# Fitting a minibinder to a DUF1795 protein from Spirosoma

The surface covered by the binder comprised an exposed β-strand, a nearby helix and a loop bearing a leucine and a tryptophan. It belonged to a DUF1795 domain-containing protein from Spirosoma, of which the sequence here may be a single domain. All structures and outcomes were computational predictions, judged at the interface, and none was measured.

Target sequence: MEPKNLPPTNYLFRFEGGNDNSYAFTTSTGIAYLVRFKPTPYIISEEWVFHTDVYELVIDLVDNPTGKPPTLDLVIPATLAAIIRDFYARTSLAITIYICDSSDGRQKSRERKFASWFQTYNPGTMVRFDYMIQDHTDGQSYYITLITSLWNPHIHDIISEFQRVADGYNDPK

Starting binder, 63 residues: QLLSILVSPDNKDPLKVLLDFFKREYEDARRAFERNPDDDDIRARYNRARVFYEEFLESYLSQ

Predicted starting complex, target first:
Amino acid sequence: MEPKNLPPTNYLFRFEGGNDNSYAFTTSTGIAYLVRFKPTPYIISEEWVFHTDVYELVIDLVDNPTGKPPTLDLVIPATLAAIIRDFYARTSLAITIYICDSSDGRQKSRERKFASWFQTYNPGTMVRFDYMIQDHTDGQSYYITLITSLWNPHIHDIISEFQRVADGYNDPK
Amino acid sequence: QLLSILVSPDNKDPLKVLLDFFKREYEDARRAFERNPDDDDIRARYNRARVFYEEFLESYLSQ
Repeated sequence: MEPKNLPPTNYLFRFEGGNDNSYAFTTSTGIAYLVRFKPTPYIISEEWVFHTDVYELVIDLVDNPTGKPPTLDLVIPATLAAIIRDFYARTSLAITIYICDSSDGRQKSRERKFASWFQTYNPGTMVRFDYMIQDHTDGQSYYITLITSLWNPHIHDIISEFQRVADGYNDPK
Repeated sequence: QLLSILVSPDNKDPLKVLLDFFKREYEDARRAFERNPDDDDIRARYNRARVFYEEFLESYLSQ
């Protein structure tokens, strides 16, 4: 049995909509998060009908009234999983990418944290594929996580196309 | 009753990992169907698993 008798519940969140499919929630300590599924149809070839199903997941801490670095809060990953489930109920064929950029040098640590959340709180019958891209112009590694429904009828072509795109970055011609 | 599968992309063929998953799900669903052929939910699982495996395999072999 896990350390608690039940898995952590999630914070109440609100779907705010808009072009970026925004979600908002506030933690028990008053920290405010904005979670967006931003349409990114230009990531893959427009020849694929599913190119408009691609969204970038962006998680922003937008207000921290505590004035201190956030402490460990296991309700946050449960909340993110619930948000992802809500988004997929609205857009069942969505293809979600999470990009862990290198702006602060911690991209590998953030990728591992996201992967741990996905494994623990899988938001449904979804699959995760991880890609690593080396940007030759700045020498940084970018970790990209792709999430989509296991039962997406385009699953083979989605994975093939994202692999092709990632290969193009790693071996530009 | 299919739980999500975490697919590891560490190997160089993530499509093979999914193919193996769909093959296993098809085999599991077939065995469940053979035990309870009159259960509508079990039959639906089997039919979905068969179609996905057959279509994924066709795509995988033609790449």

The binder laid its first strand alongside the target's strand around R128 and F129. Its two helices covered the target's L150 and W151 in the loop, and I155, H156 and I159 in the helix. Each mutant was built on the best design at that point, called the baseline, and compared with it.

## 1. L15->A

L15->A, in the binder's first helix, was predicted to strongly disfavor binding. The leucine had rested against the target's H156 and I159, and with alanine there the complex could not be modeled reliably. A lone methyl group probably fell short of the target helix. The replacement was dropped.

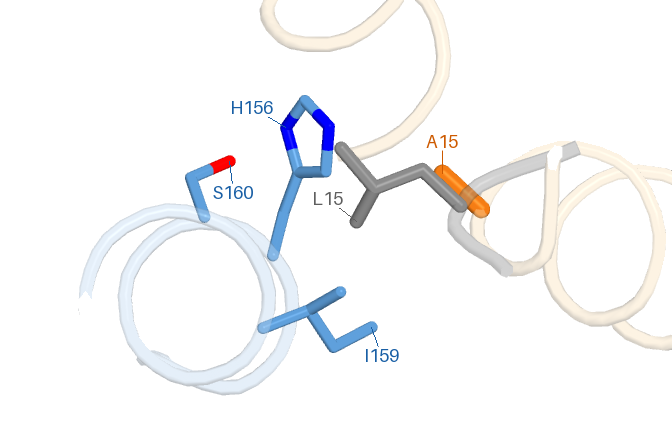
L15->A near the target's H156, I159 and S160, with the old side chain gray, the new one orange and target residues blue, as in all close-ups. Only one of the repeated predictions is pictured each time, with dashes for its possible hydrogen bonds; some don't hold up in repeat predictions, and the text doesn't count them.

## 2. L15->K

By the model's reckoning, the L15->K variant was a much weaker binder than the baseline, which stayed in place. Again no dependable pose emerged. Lysine has the reach that alanine lacks, but would bring a charge toward the target's I159. Together, the two mutants suggested that this position needed both bulk and nonpolar character.

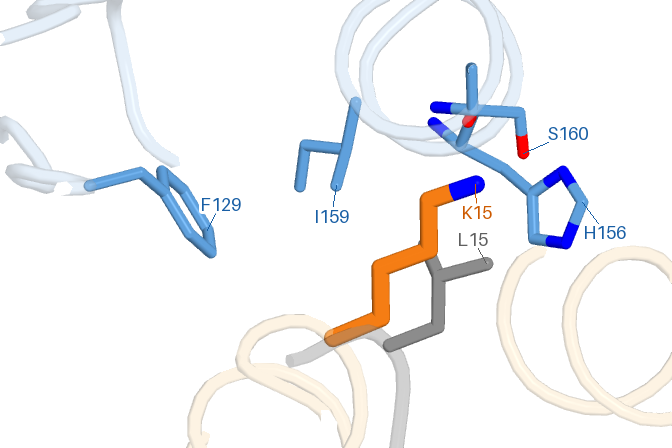
L15->K laid onto the baseline pose, with the target's F129, H156, I159 and S160.

## 3. F52->R

Modeling suggested that, upon F52->R, the binder lost much of its affinity. This phenylalanine in the second helix had packed against the target's W151. Arginine can stack on tryptophan, but a flexible, charged side chain was presumably a poor substitute here. The mutant's placement was uncertain, and F52 stayed.

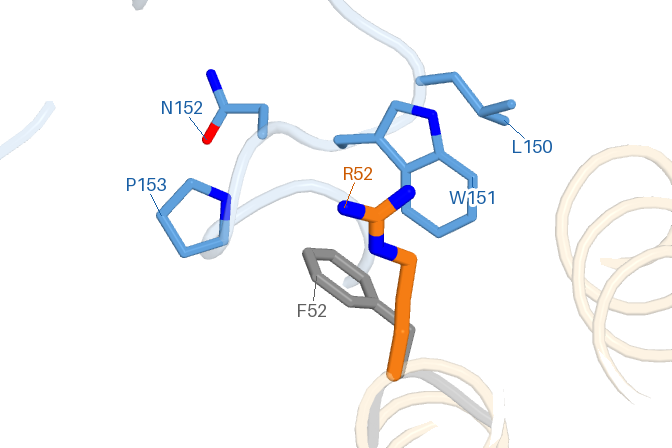
F52->R laid onto the baseline pose, beside the target's L150, W151, N152 and P153.

## 4. F56->L

F56->L, one turn farther along the second helix, was predicted to disfavor binding. The ring had covered the target's I155 and H156. Leucine is still hydrophobic, so the loss hinted that size or a flat face mattered too, although the new pose was too uncertain to confirm it. The baseline stood.

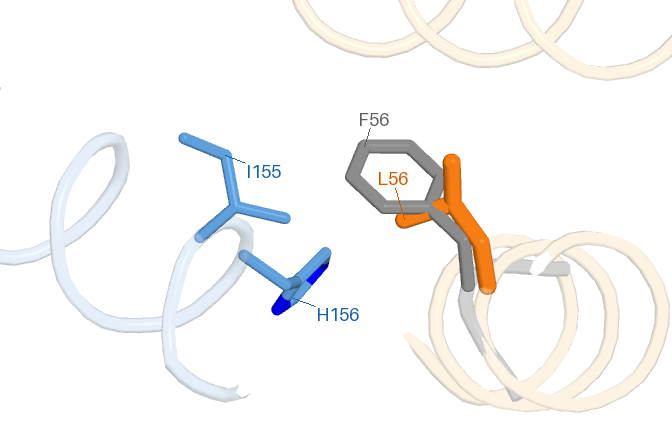
F56->L beside the target's I155 and H156.

## 5. V7->E + L18->K

The V7->E + L18->K variant came out as a far weaker binder in the model and was discarded. V7, on the binder's strand, had touched the target's F129, while L18 in the first helix had met F129, I155 and I159. Two charges in this oily cluster would be costly to bury, but with no reliable pose and no single mutants, the blame could not be divided.

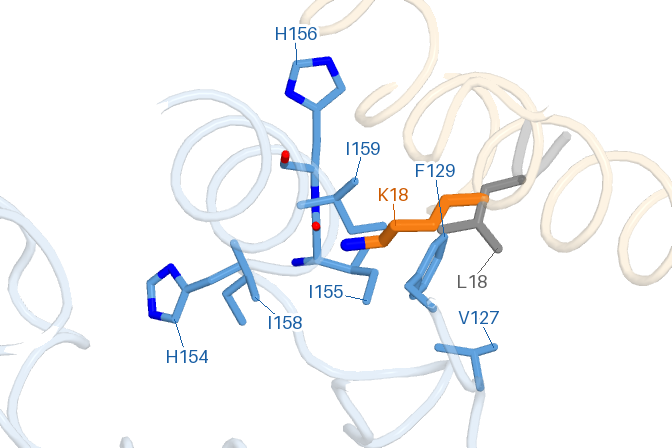
L18->K laid onto the baseline pose, among target residues including V127, F129, I155 and I159.

## 6. R48->I

Upon R48->I, the binder lost predicted affinity, and its position on the target became uncertain. R48, in the second helix, had lain against the target's W151. Arginine's long chain and flat, cationic tip suit an indole ring, and a short, branched isoleucine probably could not reproduce that contact. Arginine was retained.

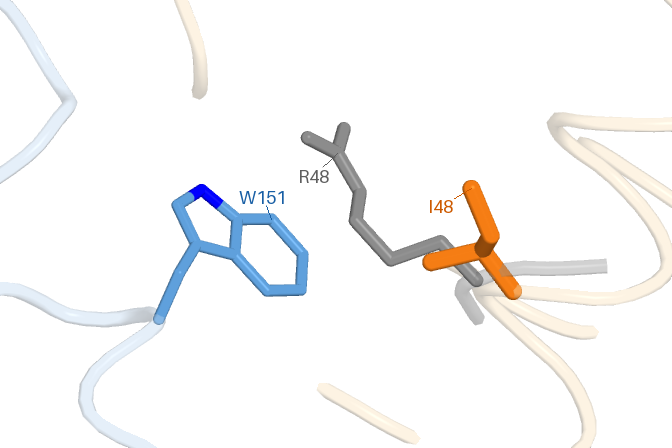
R48->I beside the target's W151.

## 7. F56->V

F56->V was predicted to weigh heavily against binding, more so than leucine had, and was rejected. No trustworthy pose was obtained. The trend from phenylalanine through leucine to valine fitted progressively poorer coverage of the target's I155 and H156, and valine's low helix propensity may have added to the cost.

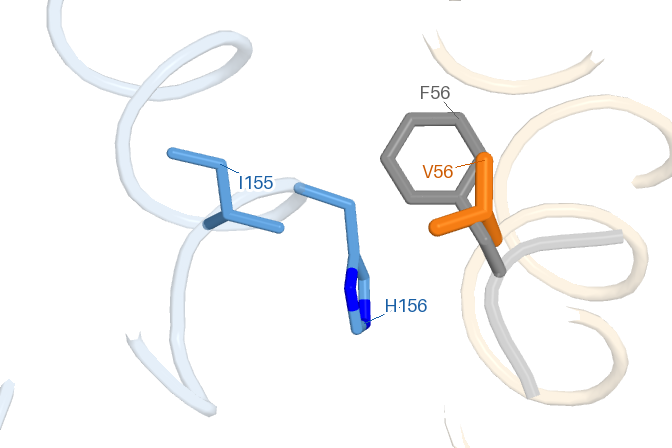
F56->V beside the target's I155 and H156.

## 8. F52->L + F56->H

By the model's reckoning, F52->L + F56->H bound more weakly than the baseline. It exchanged the ring against the target's W151 for an aliphatic group, and the ring against I155 and H156 for a smaller, more polar one. Either could have loosened the packing, and the unreliable pose did not say which. Both phenylalanines stayed.

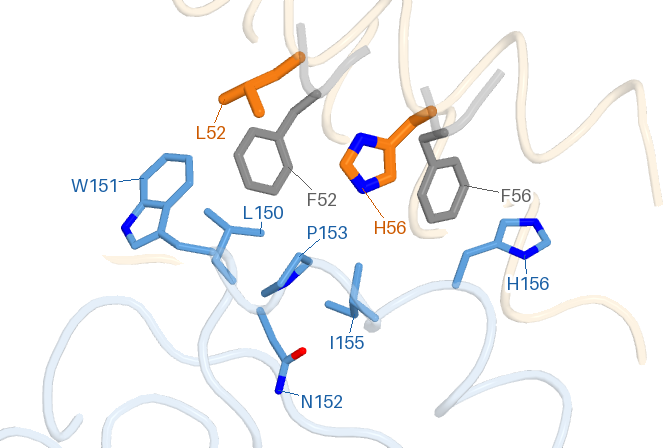
F52->L + F56->H with target residues including W151, P153, I155 and H156.

## 9. V7->E + F52->Y

Modeling suggested that V7->E + F52->Y lowered affinity, so neither was kept. Glutamate put a charge where valine had met the target's F129, and tyrosine added a hydroxyl to the ring beside W151. Without a convincing pose, their effects could not be separated. The loss was milder than with V7->E + L18->K, suggesting that glutamate alone did not account for that earlier result.

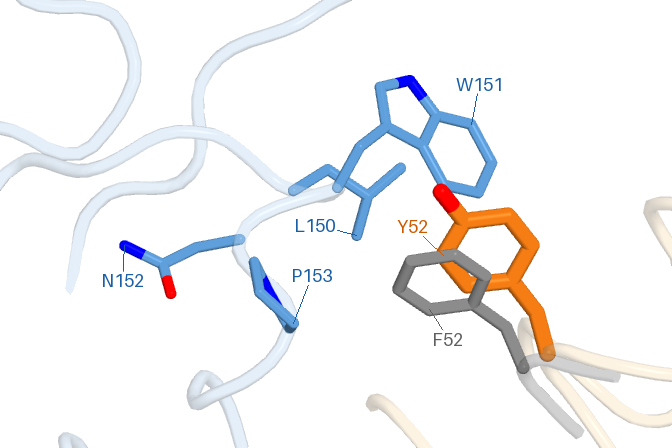
F52->Y beside the target's L150, W151, N152 and P153.

## 10. L6->Y

L6->Y, on the binder's strand, was predicted to strongly favor binding. Leucine had packed only against the target's R128. Tyrosine kept that contact, extended it to D130 and formed a hydrogen bond with that aspartate. A ring with a polar tip seemed well matched to this charged face of the target strand.

Elsewhere, the binder's I5 gained a backbone hydrogen bond with the target's M126, and P9 reached Y131, while F22 lost touch with L150. Closer pairing of the strands may therefore have contributed. This mutant became the baseline.

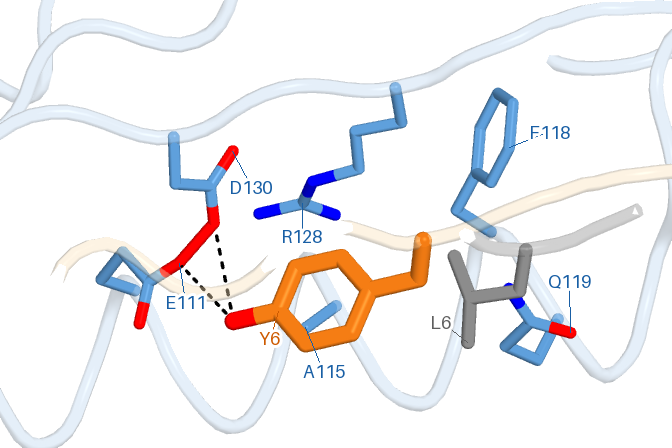
L6->Y among target residues including E111, F118, R128 and D130.

## 11. S8->H + R48->L

The S8->H + R48->L variant was computed to be a much weaker binder than the new baseline. In the loop after the binder's strand, histidine only grazed the target's D130, as serine had. Leucine at position 48 gave up the packing on W151 and found no stable partner. The binder also lost L3's backbone bond to M126 and F52's contact with P153. Given the R48->I result, removing arginine was the likelier cause, though the pair did not isolate it. Neither was adopted.

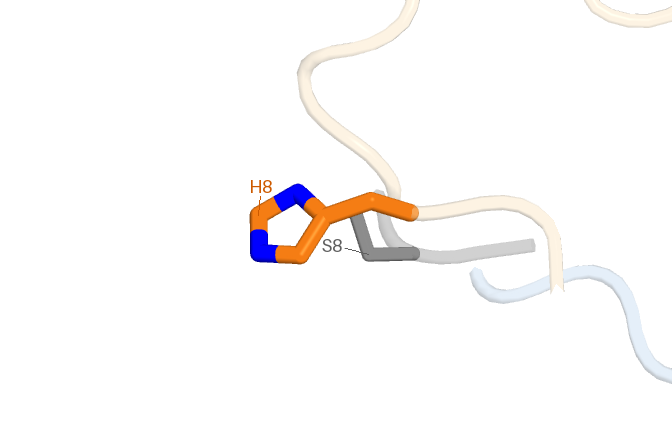
S8->H, with no target residue near enough to be drawn.

## 12. L2->N + I5->V

Upon L2->N + I5->V, the binder gained affinity in the model. Near its N-terminus, L2 had packed on the target's G124, whereas asparagine merely brushed N122 and T125. On the strand, valine preserved isoleucine's backbone bonds to M126 and R128 and its packing on V127 and L150. The binder's L18 lost contact with I155. These contacts did not explain the gain, and neither replacement could be credited alone. Both joined Y6 in the baseline.

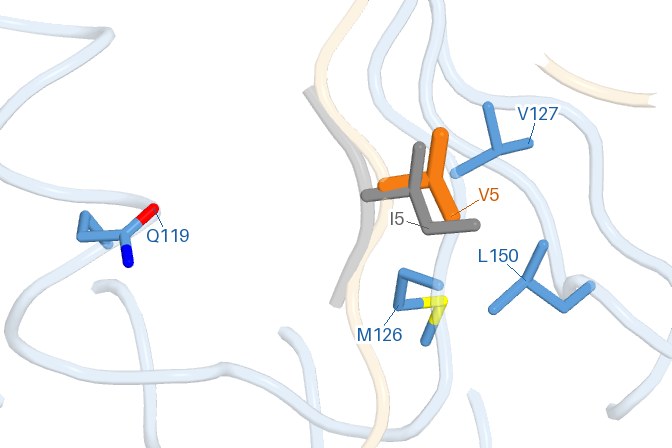
I5->V with the target's Q119, M126, V127 and L150.

## 13. S59->N

S59->N, late in the second helix, had a neutral influence on predicted binding. Both side chains lay against the target's H156, so this peripheral site appeared to accept either small polar residue. With nothing gained, serine remained.

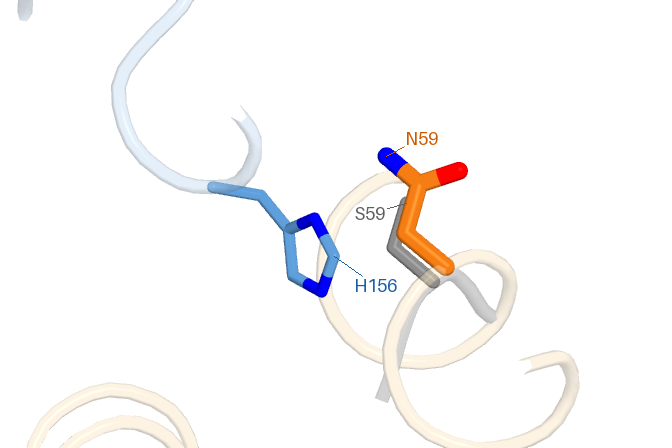
S59->N beside the target's H156.

## 14. R48->V

By the model's reckoning, R48->V was a far weaker binder than the baseline and was set aside. Valine made no lasting contact with the target, leaving W151 without its arginine partner. The binder's L18 shifted from I159 to F129, F52 lost N152, and Y6 lost a hydrogen bond that it made to E111 in this baseline. As with isoleucine, hydrophobicity apparently could not make up for arginine's reach or charge.

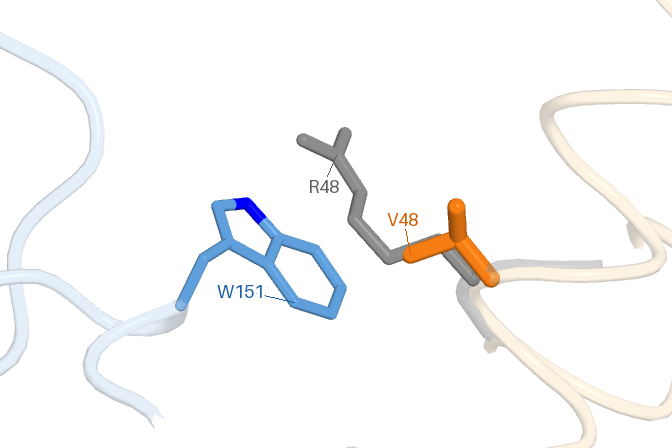
R48->V beside the target's W151.

## 15. V7->I

Modeling suggested that V7->I raised the binder's affinity. Isoleucine kept valine's backbone bonds to the target's R128 and D130 and its packing on F129, and also reached V127. The extra carbon probably filled spare hydrophobic space while preserving the β-branching that suits a strand. The bond from the binder's Y6 to E111 disappeared here too, so it seemed dispensable. I7 was carried forward.

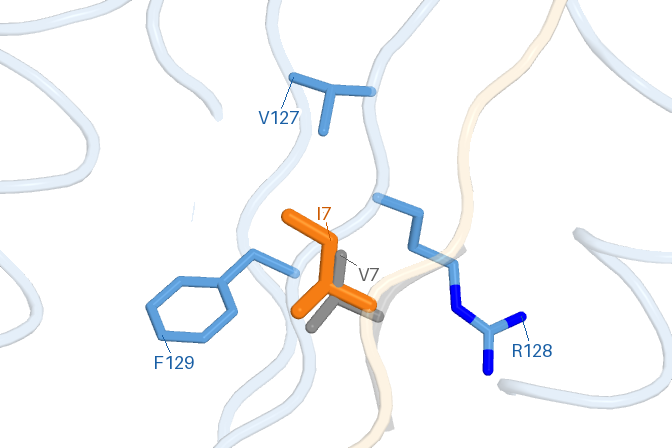
V7->I with the target's V127, R128 and F129.

## 16. V5->N

V5->N, on the binder's strand, was predicted to strongly disfavor binding. Valine had packed on the target's V127 and L150. Asparagine left both, lying against M126 and hydrogen bonding to its backbone. The main-chain bond to R128 survived, but those from binder positions 3 and 5 to M126 were lost, as were Y6's bond to D130 and P14's contact with Q163.

New contacts from the binder's E25 to W151 and F52 to I155 evidently did not compensate. The polar side chain seemed to have unsettled the strand pairing, and valine was kept.

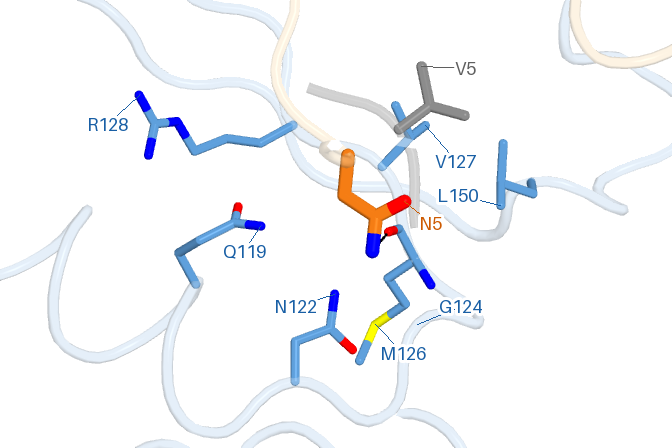
V5->N among target residues including M126, V127, R128 and L150.

## What the predictions favor on this target

The best design carried L2->N + I5->V + L6->Y + V7->I. Its interface was modeled with confidence, and it was predicted to bind far better than the starting design.

Final binder: QNLSVYISPDNKDPLKVLLDFFKREYEDARRAFERNPDDDDIRARYNRARVFYEEFLESYLSQ

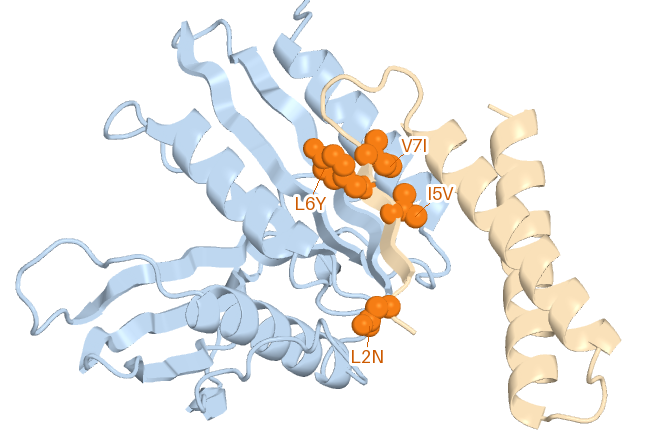
The final complex, with the target pale blue, the binder pale orange and side chains that differ from the start as orange spheres.

The predictions favored a binder strand paired through its backbone with the target's M126, R128 and D130. On one face, it needed β-branched hydrophobic residues: valine or isoleucine at position 5 against V127 and L150, and preferably isoleucine at 7 against V127 and F129. On the other, tyrosine at 6 suited R128 and D130.

In the binder's helices, the models favored leucine at 15 against the target's H156 and I159, a long arginine at 48 and phenylalanine at 52 around W151, and a large aromatic ring at 56 over I155 and H156. The binder's L18, F21 and F22 completed the hydrophobic cover, though none was varied alone, and position 59 tolerated serine or asparagine.

The changes to avoid, on these predictions, were charges in the hydrophobic patch, a polar side chain such as asparagine at 5, smaller residues at 15 or 56, and short aliphatic substitutes for R48.